A histidine lying between small hydrophobic residues and a run of glutamates marks the helical site on this target, the NTP pyrophosphohydrolase MazG putative catalytic core domain-containing protein from Cyanophyceae. Every structure and effect described here is predicted, and none rests on a binding measurement.

Target sequence: MDISDHTSFIKSSTLQTLIAELGEECQTVIQLLDKIKTGNSLSDSKKLDILAELLAVIIHLQTHCGEDLQTLIAEELEQLPDTELSD

Starting nanobody, numbered sequentially rather than by an antibody scheme: QVQLVESGGGSVQAGGSLRLSCAASGNLSNIVLLGWFRQAPGKEREGVAALFEQVDFTYYADSVKGRFTVSLDNAKNTVYLQMNSLKPEDTALYYCAALQPLDGSGSLKFSSEWYWGQGTQVTVSA

Folding the sequences together gives this model.
Amino acid sequence: MDISDHTSFIKSSTLQTLIAELGEECQTVIQLLDKIKTGNSLSDSKKLDILAELLAVIIHLQTHCGEDLQTLIAEELEQLPDTELSD
Amino acid sequence: QVQLVESGGGSVQAGGSLRLSCAASGNLSNIVLLGWFRQAPGKEREGVAALFEQVDFTYYADSVKGRFTVSLDNAKNTVYLQMNSLKPEDTALYYCAALQPLDGSGSLKFSSEWYWGQGTQVTVSA
Repeated sequence: MDISDHTSFIKSSTLQTLIAELGEECQTVIQLLDKIKTGNSLSDSKKLDILAELLAVIIHLQTHCGEDLQTLIAEELEQLPDTELSD
Repeated sequence: QVQLVESGGGSVQAGGSLRLSCAASGNLSNIVLLGWFRQAPGKEREGVAALFEQVDFTYYADSVKGRFTVSLDNAKNTVYLQMNSLKPEDTALYYCAALQPLDGSGSLKFSSEWYWGQGTQVTVSA
């Protein structure tokens, strides 16, 4: 699915970029998981390749889903309208 | 970039031993896998033995367990494959390989590269 500026409610351009890249990385993970799910007959060598690539992407994902990304999401939340003020 | 240079291949009779060496150079940070693959004529390339240092795990193919040992000399950045009790079925072109995740500058974009050596031939005669 293509994420474009026409569908995004994210105001921070930095966060928009990081979310798009996170989406691409998640697609890589999903593709690897699909290979695992359908790979009962794969040779051990092909299983090795898939698991090695999965480990690599998981290590990368862990590194990049840290406090900086979390802070940007939290800052976006703080920009949402607060209807409690009407009271 | 990672560069891998193999050496130590040759011909040996069944029951013999060989030791392969793979000198690694370049940017070696965050390597996920460092080890050995092989390809015999008419067959797919297969994993033989590999070190997963970040998770303290060593892979061996069932066909080589107990006969082959993979090890790393960190001081020399050299990975070894000690091959004992060699069989004609071990005849193949042996490749050193590394898998390295690569960060994009200032982004979450995932990229990883497999690096391969040139291969070294091992021939085991009956």

Each variant derives from the parent, the best design so far.

Variant 1 combines V32I, L33R, F52Y and L108G. The binder's Val32, Phe52 and, marginally, Leu33 meet the target helix spanning Leu48 to Ala56, while Leu108 in CDR3 contacts target Leu18, Glu21, Leu22 and His64. The set is predicted to be severely damaging. No reliable pose emerges; a charge beside a hydrophobic surface or the lost leucine could be responsible.

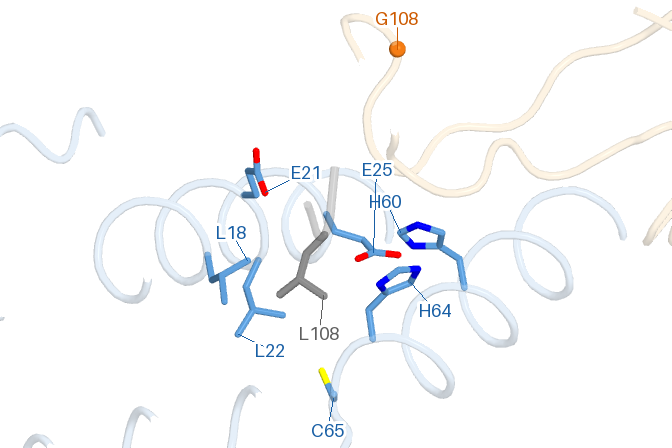
L108G overlaid on the parent's pose near target Leu18, Glu21 and His64, with the old side chain gray, the new orange and the target blue. The close-ups each come from a single predicted structure, whose polar contacts are dashed; the discussion ignores those that don't recur across predictions.

Variant 2 carries K109R, at a lysine that lies against target Glu21 and forms a salt bridge with Glu24. The substitution is predicted to be neutral and is not kept. Arginine retains both contacts and adds a backbone hydrogen bond to Glu21, suggesting that either positive residue suits this acidic patch.

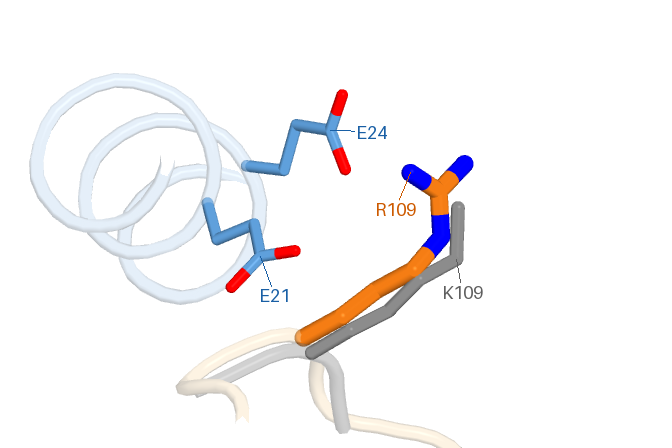
K109R beside target Glu21 and Glu24.

Variant 3 joins K109R to F57R, D103T and S111G. Binder Asp103 hydrogen-bonds to target His60 and His64, whereas Phe57 and Ser111 have no stable target partners. It is a poorer predicted binder, with no dependable pose. Since K109R alone is tolerated, the cost probably lies among the other three.

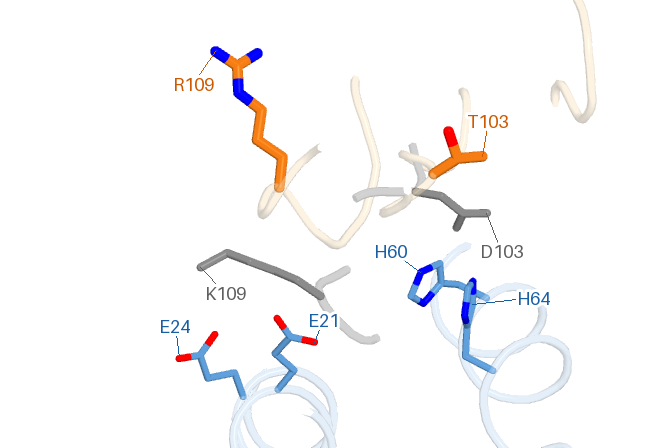
K109R and D103T overlaid on the parent's pose, with target Glu21, Glu24, His60 and His64.

Variant 4 joins K109R to S29D, Y59W and S107Y. Binder Ser29 makes no steady contact, Tyr59 rests on target Leu48, and Ser107 grazes target Leu18, Glu21 and His64. The combination is predicted to improve binding and becomes the parent. Trp59 also reaches target Asp44, Tyr107 covers target Thr14 and Thr17, and binder Ser112 gains a hydrogen bond to target Glu53. Broader packing plausibly helps, though no single substitution can be credited.

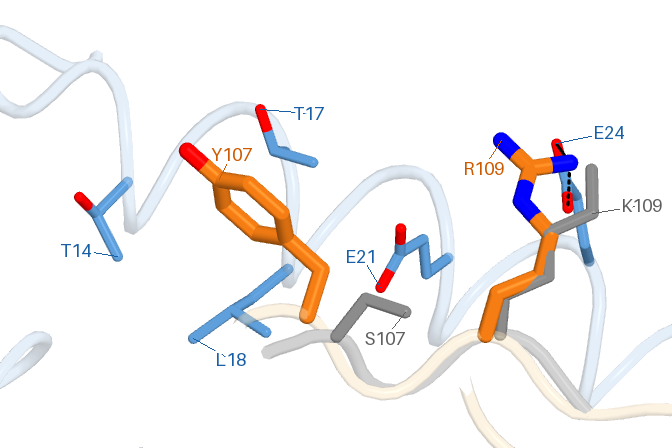
K109R and S107Y with target Thr14, Thr17, Glu21 and Glu24.

Variant 5 introduces V32F and Q54A, where the valine touches target Leu55 and Ala56 and the glutamine touches Ile59. The pair is predicted to impair binding greatly. The complex cannot be modelled confidently; phenylalanine may crowd the helix, or alanine may give up useful packing.

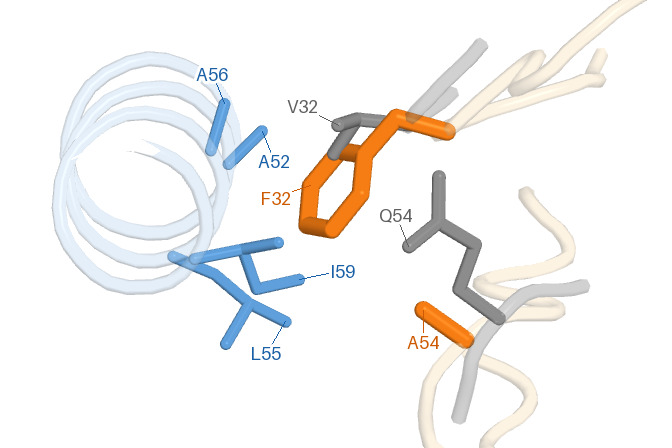
V32F and Q54A near target Leu55, Ala56 and Ile59.

Variant 6 makes V32T, L108Q, R109W and F110L. Alongside the positions already described, binder Phe110 spans target Glu25, Thr28, Ala56, Val57 and His60. The predicted effect is deleterious. Thr32 keeps the valine's contacts, but Gln108 and Leu110 disengage, and Trp109 shifts to target Glu25 and His60 without the salt bridge. This points to the CDR3 changes as a group.

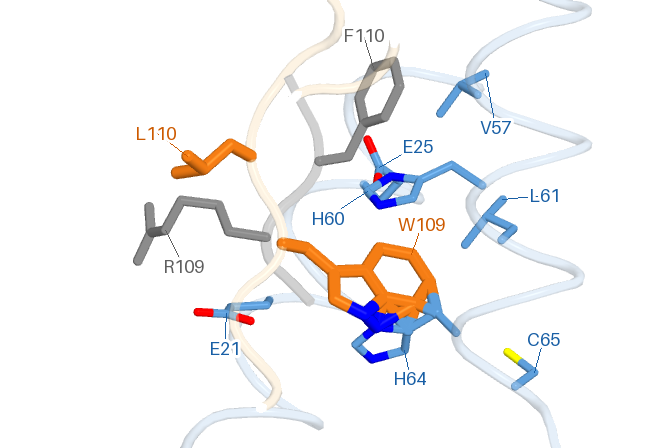
R109W and F110L among target Glu21, Glu25, Val57 and His60.

Variant 7, Y107L, replaces the tyrosine lying on target Thr14 and Thr17. It is predicted to be advantageous and is carried forward. Leucine holds both threonines and adds target Leu18 and a backbone hydrogen bond to Glu21, while binder Leu108 gains target His60. The smaller aliphatic side chain probably lets the loop settle closer.

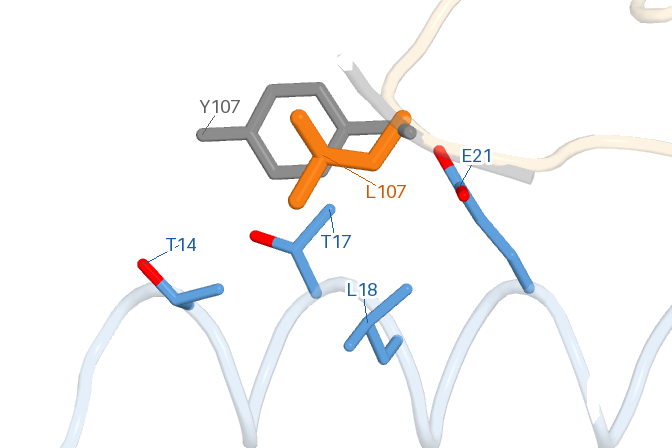
Y107L with target Thr14, Thr17, Leu18 and Glu21.

Variant 8, D103G, replaces the aspartate hydrogen-bonded to target His60. It is a much poorer predicted binder. Glycine scarcely reaches the histidine, and binder Leu107 and Leu108 both lose their backbone bonds to target Glu21. Such spreading effects suggest that glycine loosens the loop, beyond removing one bond.

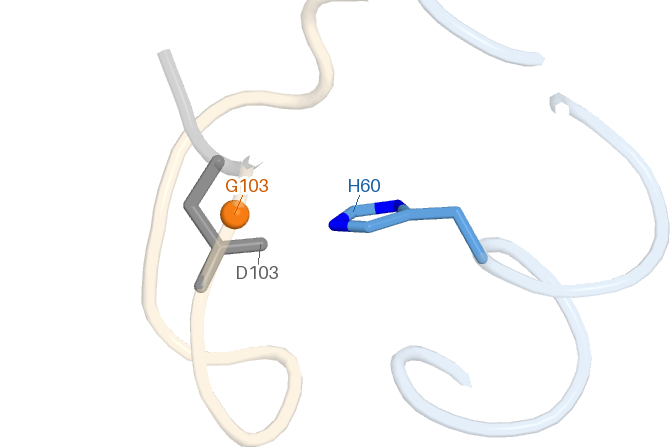
D103G beside target His60.

Variant 9 combines L99I, G106F, L108W and F110L. Binder Leu99 sits on target Ala52, Glu53 and Ala56, Gly106 skims target Glu21, and Leu108 and Phe110 share target His60. These substitutions are predicted to be highly deleterious. Ile99 preserves its contacts and Phe106 finds target Leu18, Glu21 and His64, but Trp108 and Leu110 come away. The new packing apparently cannot replace those anchors.

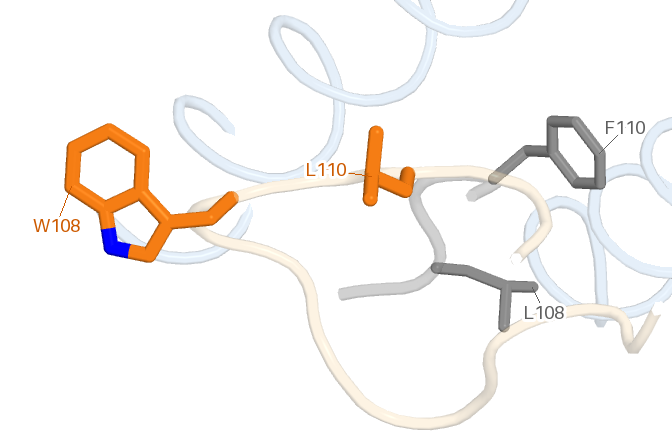
L108W and F110L, with the parent overlaid on the new pose and no target residue close enough to draw.

Variant 10 carries G106S, L107T, L108R and W114R, altering the stretch around target Glu21 and a tryptophan that hydrogen-bonds to target Glu53. Binding is predicted to be sharply impaired. Arg108 and Arg114 form salt bridges with target Asp68 and Asp49, respectively, yet Thr107 makes little contact and binder Phe37, Gln54 and Asp103 lose interactions. Charge pairing seems a poor exchange for hydrophobic fit.

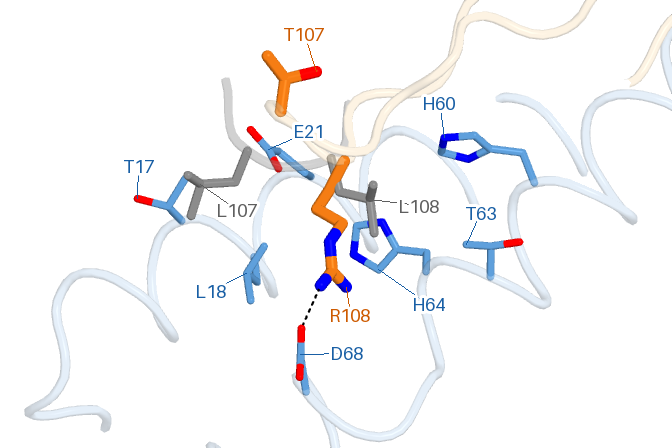
L108R and L107T near target Leu18, Glu21, His64 and Asp68.

Variant 11, P101I, changes a CDR3 proline that rests on target Ala56. It is predicted to be tolerated without gain, so the parent stays. Isoleucine extends to target Ile59 and His60, but binder Asp103 and Ser112 lose their hydrogen bonds, perhaps cancelling the benefit.

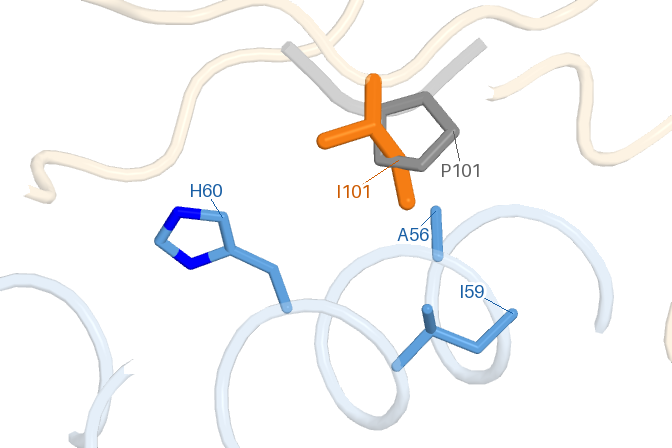
P101I with target Ala56, Ile59 and His60.

Variant 12 makes Q54W, G106N, F110N and W114N, at positions facing target Ile59, Glu21, the surface around Val57, and Glu53, respectively. The result is a far poorer predicted binder. No trustworthy pose is available, but trading two interface aromatics for small polar residues is a likely cause.

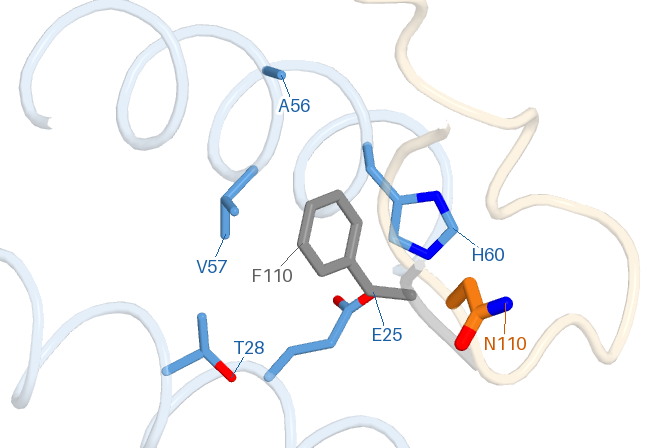
F110N with target Glu25, Thr28, Ala56, Val57 and His60.

Variant 13, S112G, replaces the serine bonded to target Glu53. The predicted effect is neutral, and the change is not retained. The bond disappears while binder Trp114 gains packing against that glutamate, so the serine appears dispensable.

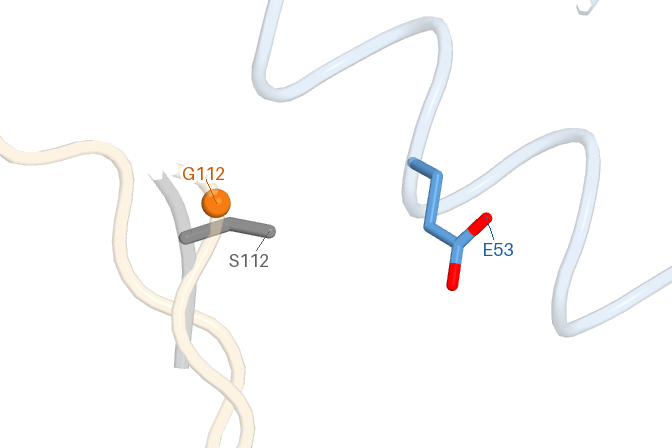
S112G beside target Glu53.

Variant 14, P101V, returns to the proline over target Ala56. It is predicted to impair binding. Valine keeps Ala56 and adds His60, though unlike isoleucine it misses target Ile59. These contacts do not explain why it falls below proline.

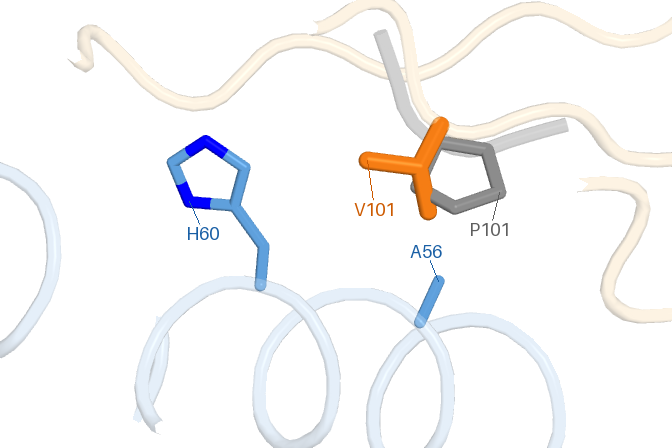
P101V with target Ala56 and His60.

Variant 15 pairs L99F with L107Q, replacing the leucines on target Ala52, Glu53 and Ala56 and on Thr14, Thr17 and Leu18. The pair is predicted to be very damaging and yields no reliable pose. A ring may be too bulky against the alanines, or glutamine too polar for its patch.

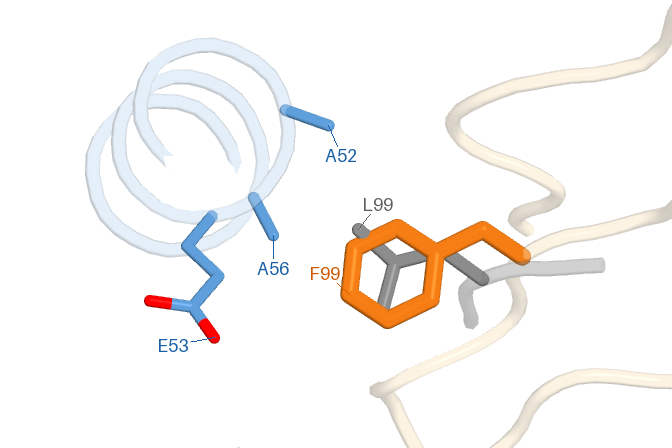
L99F near target Ala52, Glu53 and Ala56.

Variant 16 pairs P101I with S105G; the proline touches target Ala56, and the serine only brushes target Glu21. Together they are predicted to be beneficial, and both are kept. Ile101 again spans target Ala56, Ile59 and His60, and binder Trp114 now packs against target Asp49, Ala52 and Glu53, although binder Asp103 loses its hydrogen bond. Because P101I alone is neutral, Gly105 seems to matter, perhaps by letting the loop adjust around the isoleucine.

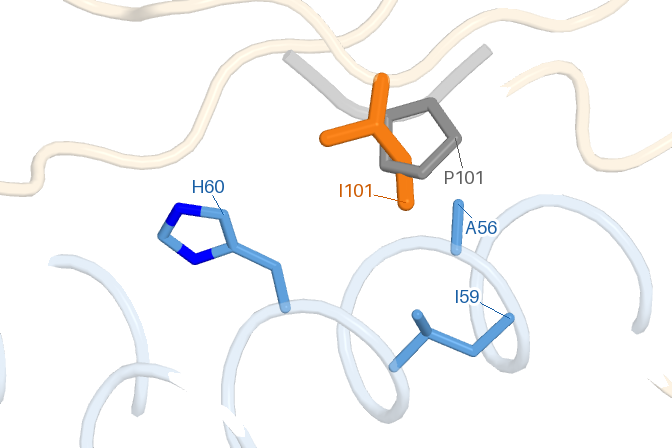
P101I against target Ala56, Ile59 and His60.

Variant 16 is the best design overall and a far better predicted binder than the start, with a confidently modelled interface. It carries S29D, Y59W, P101I, S105G, S107L and K109R.

Final sequence: QVQLVESGGGSVQAGGSLRLSCAASGNLDNIVLLGWFRQAPGKEREGVAALFEQVDFTWYADSVKGRFTVSLDNAKNTVYLQMNSLKPEDTALYYCAALQILDGGGLLRFSSEWYWGQGTQVTVSA

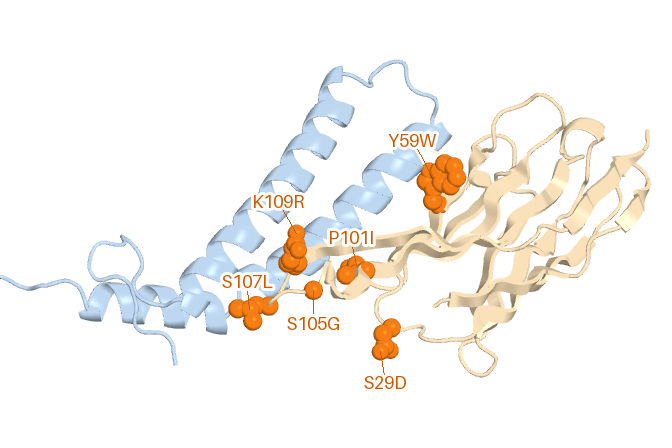
The final complex, with the target pale blue, the binder pale orange and side chains that differ from the start as orange spheres.

The predictions favor a largely hydrophobic CDR3 against this acidic target. That means aromatic Phe110 between target Glu25 and His60, Trp114 at target Glu53, leucines at 107 and 108 with backbone bonds to target Glu21, and lysine or arginine at 109 for target Glu24. Isoleucine at 101 is favored in company with Gly105. Binder Val32 and Leu99 supply compact packing around target Ala56, while aromatics at 37, 52 and 59 cover target Leu48.

The predictions disfavor glycine at binder position 103 and valine at 101. On the weaker evidence of combined substitutions, they also argue against rings at 32 or 99, polar residues at 107 or 108, and smaller side chains at 110.